Student: Which surface of the target does the binder cover, and what are we starting from?

Tutor: It covers a patch of proline-rich loops and neighboring helices, largely nonpolar with some charged side chains, on a CobQ/CobB/MinD/ParA nucleotide binding domain-containing protein from Metallosphaera. All structures and effects on binding here are a prediction model's estimates, not measurements.

Student: Here is the target sequence: MSKIIRITSVKGGVGKSTVAAFMAKYLSERGNVLVIDLDNLGHLSSLIEILRLKDVEARRELGDLDKLRKMSGYDYVIIDDPDLLKVIEDPSQDIINVVISDVLALASTLKYLDKIGGVKALIVNMVPPLPADFSKIIKAVRELNVDLKAVIPFIPKIFSLLVRQDSKTELPIVKRLAIAIENNEFNGEVITR

And here is the starting binder, a 63-residue minibinder and our first incumbent: MTRKERLLDTALREMAKQGKAQGYDDKDIDIMVRAVLGHLAKVKGVSFTEQDVKEAIEFIMNN

The two are predicted to dock like this:
């Protein structure tokens, strides 16, 4: 049975599809990966091509979720879903929900975090790389009751990946998240490097 | 130093450290400067001109 990972956010522009692409990159080193890109702009599908993820199959439609659960041939299914408000209406407990926020959206995002069932992660992305600002976000995230927590600084090469198309780009924080998900390692630490 | 100048000085020194450590090119530095100064403008209520941006980029390129 595949692990289903749903990556979502309260608003656009928080780097959701980028996190999904790197999650797919690193999980594909560990098993067979299907990505389902539900975003209207198709950014995840474009990033799969830019990162040259040849062994990752991509689709633009979710289909029947129960059929997806029973599908053989994939170890991981990654759903890039732009609509957090619909995600909170899904009672599923077997889906790993990864919620992406930036600093400005964090307060809004936290209002909905408790409404998500099952294993859940919070990633605060594009945090300005100023020590005081970064430390403040780490402290806020550390106190949250979620299974996985990460704070990703603003990284120019990641931000510009769709334009600059550097296929060798890495995102180690997402690699650590992928490994934690693979191994069910939910120790409460805030992943920052 | 004014409050704006102090905020900018602190941010410039940190961005220069990161640019050197990560091997950022001109495009990386431009993107980072605009993101950081934009953040400071929003959260600290200061404004930065295009001249401020250009001077910040030059500082980072030279440090």
């Amino acid at each position: 049975m595949s692990k289903i990972i749903r990556i979502t956010s309260v608003k656009g522009g928080v780097g959701k599809s980028t996190v999904a692409a790197f999650m797919a990159k690193y999980l594909s080193e560990r098993g067979n990966v299907l990505v389902i890109d539900l975003d209207n702009l198709g950014h995840l599908s474009s990033l799969i091509e830019i990162l040259r993820l040849k062994d990752v199959e991509a689709r633009r439609e979710l289909g029947d979720l129960d059929k997806l659960r029973k599908m053989s041939g994939y170890d991981y299914v990654i759903i890039d879903d732009p609509d957090l408000l619909k995600v909170i209406e899904d009672p599923s407990q077997d889906i790993i929900n990864v919620v992406i926020s930036d600093v400005l959206a964090l307060a809004s995002t936290l209002k909905y975090l408790d409404k998500i069932g099952g294993v859940k992660a919070l990633i605060v992305n594009m945090v300005p790389p100023l020590p005081a600002d970064f430390s403040k976000i780490i402290k806020a995230v550390r106190e949250l009751n979620v299974d996985l927590k990460a704070v990703i600084p603003f990284i120019p090469k990641i931000f510009s990946l769709l334009v600059r198309q550097d296929s060798k780009t890495e995102l180690p924080i997402v690699k650590r998240l992928a490994i934690a998900i693979e191994n069910n390692e939910f120790n409460g630490e805030v992943i920052t490097r | 130093m004014t409050r704006k100048e102090r905020l900018l000085d602190t941010a410039l020194r940190e961005m220069a450290k990161q640019g050197k450590a990560q091997g950022y090119d001109d495009k990386d530095i431009d993107i980072m400067v605009r993101a950081v100064l934009g953040h400071l403008a929003k959260v600290k209520g200061v404004s930065f001109t295009e001249q401020d941006v250009k001077e910040a980029i030059e500082f980072i390129m030279n440090n």

In the binder's second helix, Asp28 lies against the target's Pro156 and Lys157 and forms salt bridges with Lys157 and Arg164. Is D28R predicted to gain affinity?

Tutor: No, predicted affinity falls sharply. The binder adopts a different pose, with Arg28 pairing with the target's Asp102, touching Leu104 and sitting near the like-charged Lys11. Reversing the charge probably makes the original position beside Lys157 and Arg164 untenable.

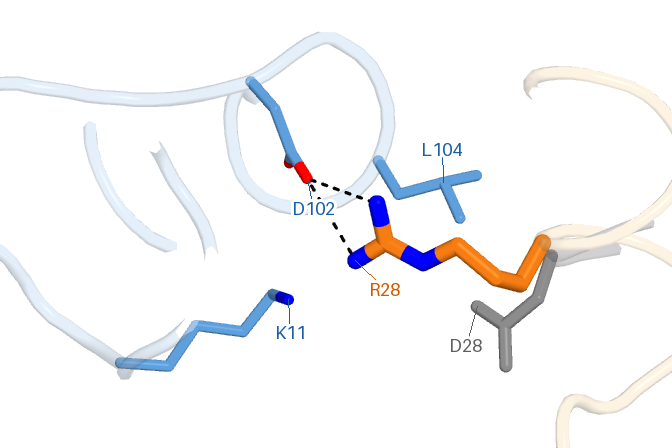
D28R near target Lys11, Asp102 and Leu104, with the old binder laid onto the new pose; in close-ups the old side chain is gray, the new one orange and target residues blue. In every panel, a dashed line is a polar contact in that particular model; the text follows the consensus of the predictions, so the two can differ.

Student: Asp25, in a binder loop, also forms a salt bridge with the target's Arg164. Following D25A, how does the design compare with the incumbent?

Tutor: It is predicted to bind worse. Ala25 has no lasting contact, and the pose shifts. Some new contacts form, but the binder's Gln18 leaves target Pro129 and its Glu14 leaves Leu130. The acid may help hold the starting pose in place.

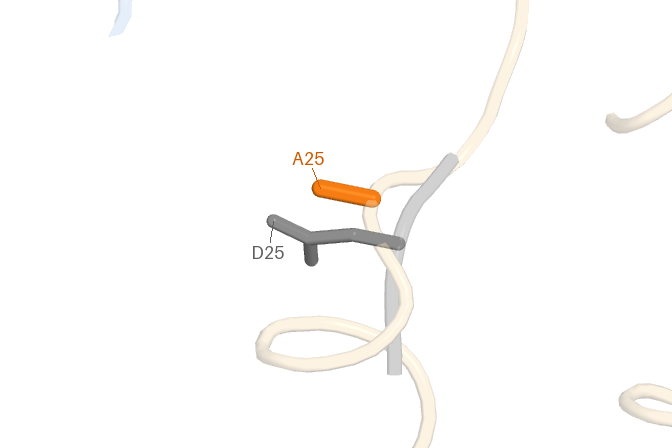
D25A, with the old binder laid onto the new pose and no target residue near enough to draw.

Student: Glu14, in the binder's first helix, rests against target Leu130 and Pro131. Is predicted binding lower or higher after E14K?

Tutor: Much lower. Lys14 touches only Pro131, and the binder's Gln18 loses its hydrogen bond to the backbone of Pro129. Positive charge may be unwelcome here, although the contacts reveal no repelling partner.

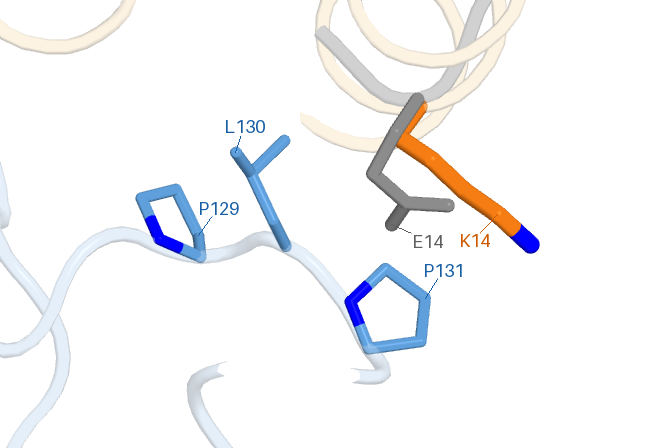
E14K beside the target's Pro129, Leu130 and Pro131.

Student: If that same glutamate against Leu130 and Pro131 were replaced through E14R, would binding suffer?

Tutor: Yes, the model expects it to suffer badly. Arg14 keeps both contacts, so losing Leu130 cannot be the common cause. The Gln18 hydrogen bond disappears again, and the shared positive charge remains a suspect.

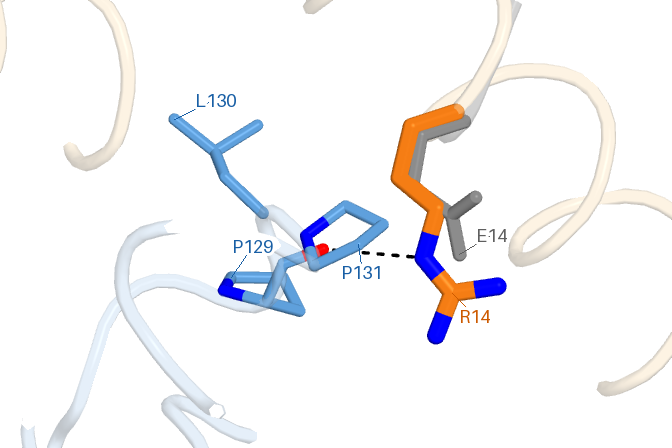
E14R with target residues Pro129, Leu130 and Pro131.

Student: The binder's Gln18, also in the first helix, touches Pro129 as well as hydrogen-bonding to its backbone. What is the expected affinity change for Q18Y?

Tutor: An increase, and this design becomes the incumbent. Tyr18 lies against Pro129, which the binder's Met32 now reaches too. Aromatic rings pack well with proline, and that plausibly outweighs the lost hydrogen bond. The gain comes even though Asp25 loses its salt bridge and Glu14 no longer touches Leu130, so neither contact is indispensable.

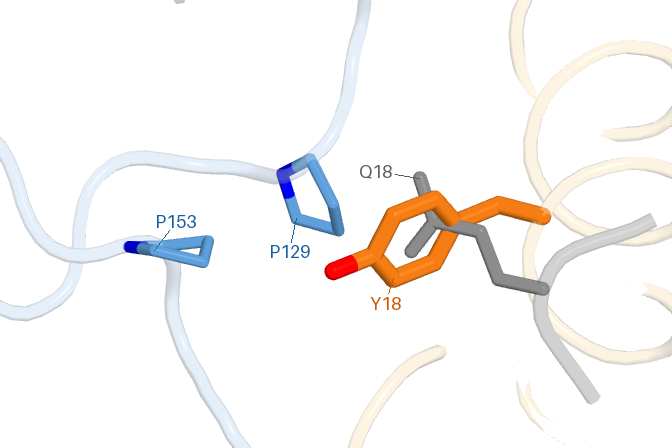
Q18Y beside the target's Pro129 and Pro153.

Student: Ala35, in the binder's second helix, touches target Phe154. Does A35Y raise predicted affinity?

Tutor: Yes, it does. Tyr35 keeps Phe154, adds Met126 and Pro128, and hydrogen-bonds to the backbone of Met126. The ring seems to fill space that alanine leaves empty, with its hydroxyl finding a polar partner. The incumbent now carries Q18Y+A35Y.

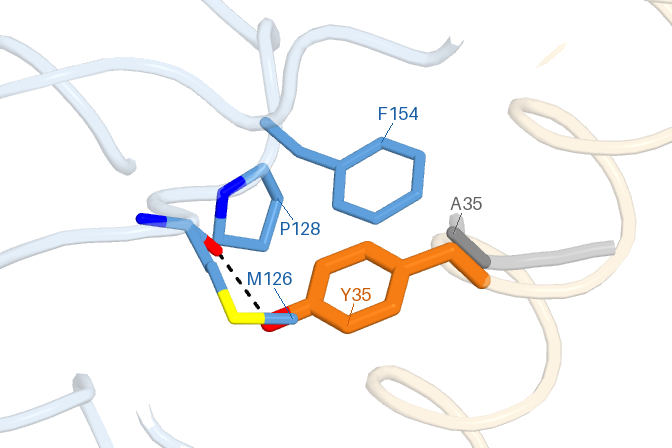
A35Y among target residues Met126, Pro128 and Phe154.

Student: A turn earlier on that helix, Ile31 nestles against the target's Phe154, Pro156 and Phe159. How does the design with I31R compare with the incumbent?

Tutor: Its modelled binding is weaker. Arg31 touches the same residues, so the contacts alone don't explain it. A likely cost is putting a charged group on a nonpolar patch, with the target's positive Arg164 nearby.

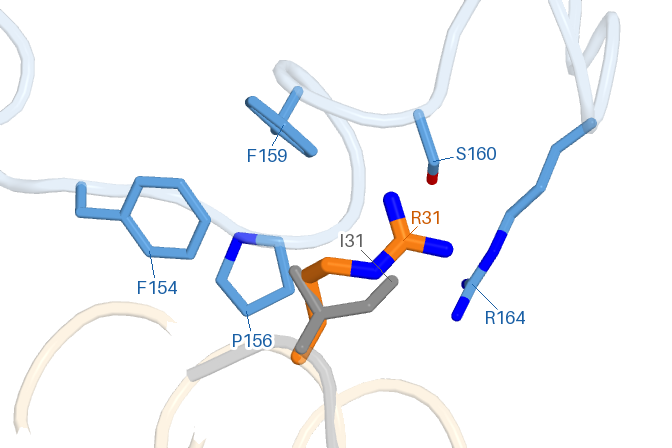
I31R with the target's Phe154, Pro156, Phe159, Ser160 and Arg164.

Student: In the incumbent, Asp28 still touches Pro156 and pairs with Lys157 and Arg164. Does D28K leave predicted binding lower or higher?

Tutor: Far lower. Lys28 keeps Pro156, but the salt bridges are gone, and the binder's Lys27 now sits close to the like-charged Arg164. Together with D28R, this suggests that the target's basic patch wants an acid opposite it.

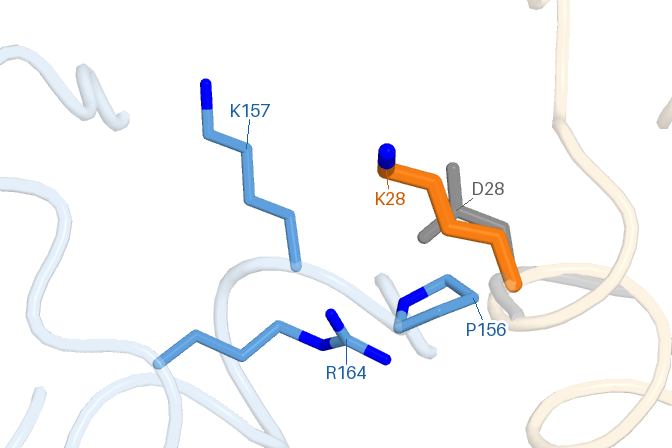
D28K facing target Pro156, Lys157 and Arg164.

Student: Glu55, in the binder's third helix, has no stable contact with the target. Would E55N hurt binding?

Tutor: No, it is predicted to hold steady. Asn55 makes no lasting contact either, so the lost charge presumably matters little. The incumbent stays.

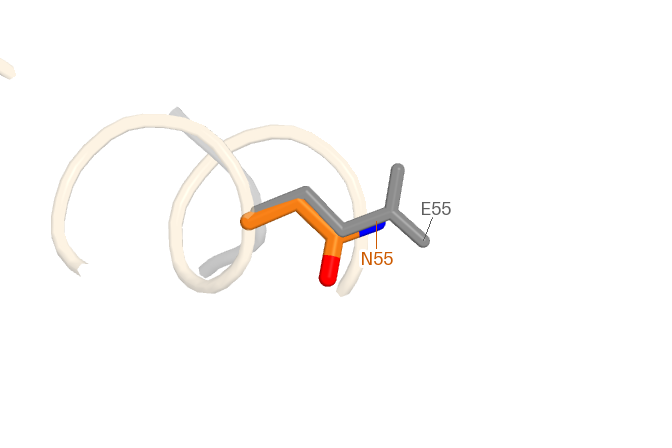
E55N, with no target residue close enough to show.

Student: Val43, in the binder's second helix, only grazes target Leu104. What affinity change is expected for V43I?

Tutor: None to speak of. The longer Ile43 settles against Leu104, while the binder's Val36 loses touch with Pro129. The gain and loss may cancel, and the incumbent keeps valine.

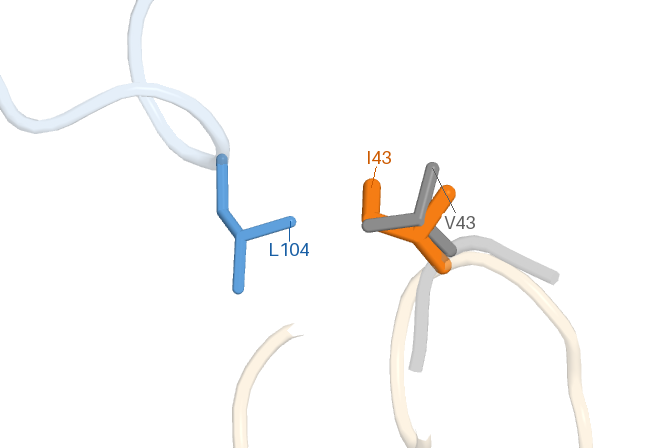
V43I next to the target's Leu104.

Student: Back to Ile31, against Phe154, Pro156 and Phe159. Is I31V a gain in predicted affinity?

Tutor: No, it is essentially unchanged. Val31 reaches the same target residues with one carbon fewer, so the full bulk of isoleucine seems unnecessary.

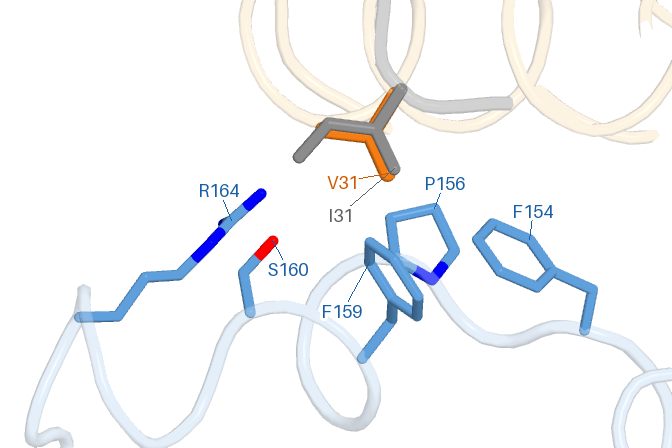
I31V alongside target Phe154, Pro156, Phe159, Ser160 and Arg164.

Student: And when I31L replaces the isoleucine on that patch, how does the design compare with the incumbent?

Tutor: It is predicted to bind comparably. Leu31 preserves those contacts, which suggests the patch is not particular about where a side chain branches.

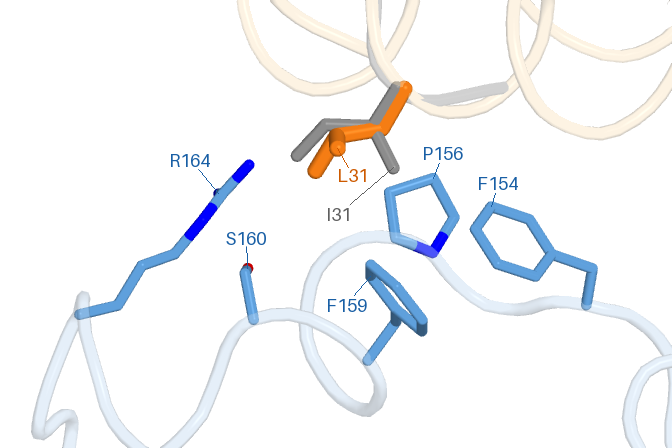
I31L with Phe154, Pro156, Phe159, Ser160 and Arg164 of the target.

Student: The incumbent's Tyr18 lies against Pro129. Is computed binding lower or higher after Y18H?

Tutor: Neither; it is about the same. His18 also meets Pro129. A smaller ring apparently serves, which fits the idea that a flat face against proline is what counts.

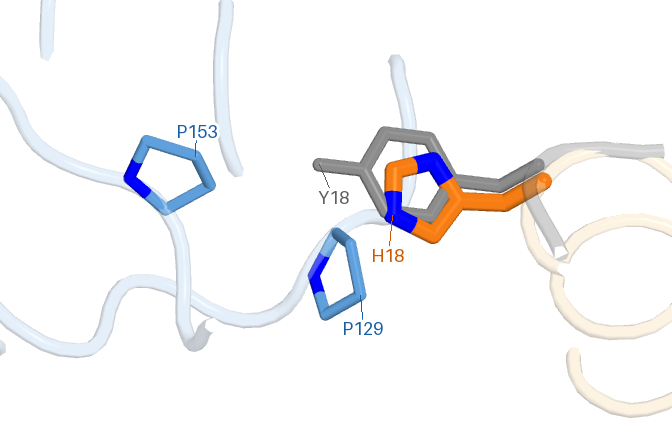
Y18H near target Pro129 and Pro153.

Student: Glu14 now touches just Pro131 on the target. If E14Q were made, would binding suffer?

Tutor: No, it is expected to stay level. Gln14 contacts both Leu130 and Pro131. The negative charge therefore looks dispensable, and the trouble with lysine and arginine more likely lies in their positive charge or length, though those edits are made on the starting design.

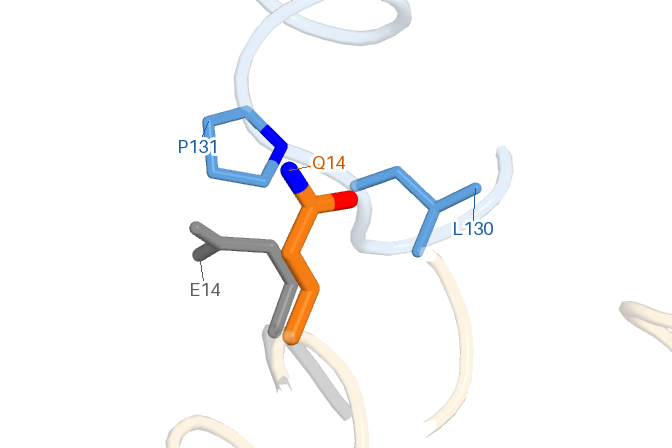
E14Q beside the target's Leu130 and Pro131.

Student: What is the expected affinity change for I31T, again replacing the isoleucine against Phe154, Pro156 and Phe159?

Tutor: Hardly any. Thr31 holds those contacts, though the binder's Val36 slips off Pro129. Threonine is shaped like valine, and the site seems to accept its hydroxyl more readily than arginine's long, charged side chain. The incumbent keeps isoleucine.

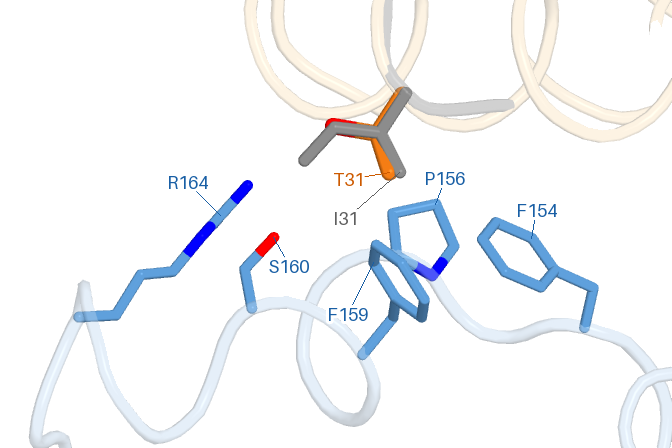
I31T near target residues Phe154, Pro156, Phe159, Ser160 and Arg164.

Student: Returning to Tyr18 against Pro129, does Y18W improve predicted affinity?

Tutor: No, it stays much the same. Trp18 covers Pro129 and extends to the target's Pro153, without a clear benefit. Ring size seems to matter little here, and tyrosine remains.

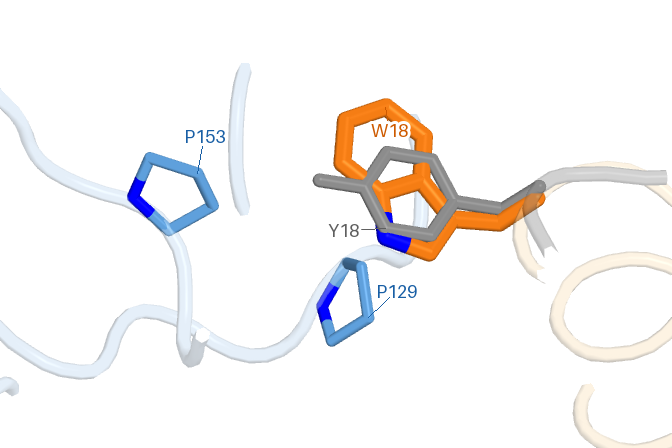
Y18W with the target's Pro129 and Pro153.

Student: Val36, in the binder's second helix, sits against target Pro129 and Leu130. Following V36Y, how does the design compare with the incumbent?

Tutor: It is predicted to bind less well. Tyr36 touches Pro128 and Leu130 and hydrogen-bonds to Asp133, and Glu14 regains Leu130. But position 36 gives up Pro129, as does the binder's Met32, and Tyr35 loses Pro128. The large ring probably disrupts its neighbors' fit by more than a new hydrogen bond repays.

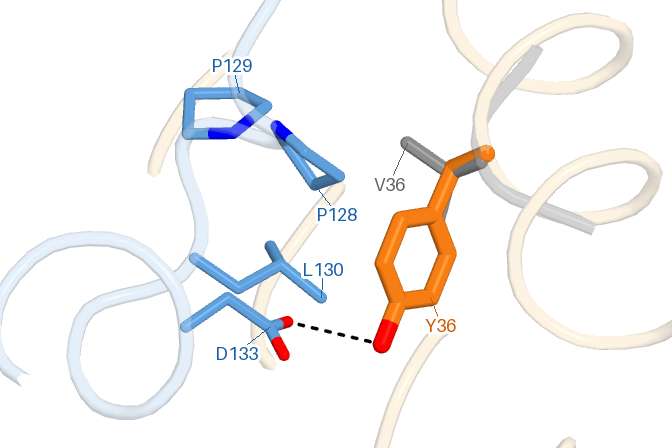
V36Y among target Pro128, Pro129, Leu130 and Asp133.

Student: Glu58, in the binder's third helix, makes no lasting contact with the target. Is predicted binding lower or higher after E58Q?

Tutor: Neither, to any real degree. Gln58 also stays clear of the target, which presumably explains the indifference.

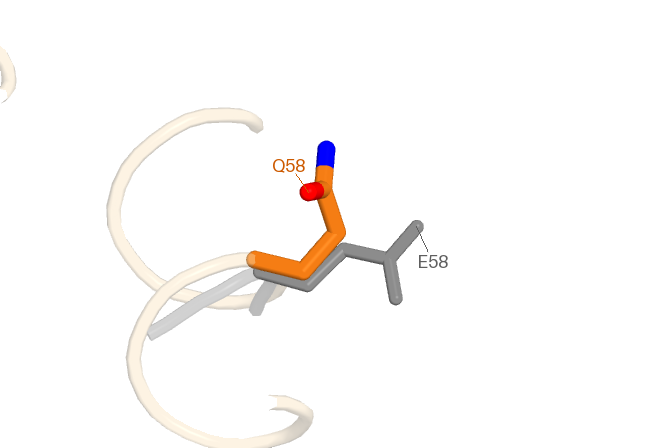
E58Q, with no target residue within drawing range.

Student: Which design comes out best overall?

Tutor: The incumbent with Q18Y+A35Y, which is predicted to bind far better than the start and has a confidently modelled interface. Its sequence is: MTRKERLLDTALREMAKYGKAQGYDDKDIDIMVRYVLGHLAKVKGVSFTEQDVKEAIEFIMNN

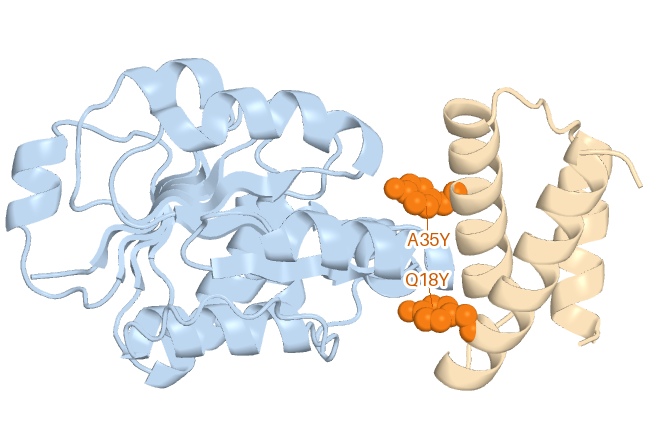
The whole final complex, with the target pale blue, the binder pale orange and side chains that differ from the start shown as orange spheres.

Student: So what does this target want from a binder?

Tutor: The predictions favor close packing over its proline-rich loops, next to a well-placed negative charge. On the binder, that means Asp28 opposite the target's Lys157 and Arg164, and tyrosine at 35, spanning Met126, Pro128 and Phe154 with a hydrogen bond to the backbone. Position 18 favors an aromatic ring against Pro129, with tyrosine, histidine and tryptophan about equal.

Position 31 suits a modest, uncharged side chain against Phe154, Pro156 and Phe159, whether isoleucine, valine, leucine or threonine. Position 36 does better with compact valine than with tyrosine, and 14 accepts glutamate or glutamine. The binder's Tyr24, Met32, His39 and Lys42 complete the interface, but no edit tests their preferences.

The predictions argue against lysine or arginine at 14 and 28, and against arginine at 31. They also favor keeping Asp25 over alanine, at least in the starting design. The edits at 43, 55 and 58 make little difference, and an added contact is no guarantee of better predicted binding, especially when neighboring residues lose theirs.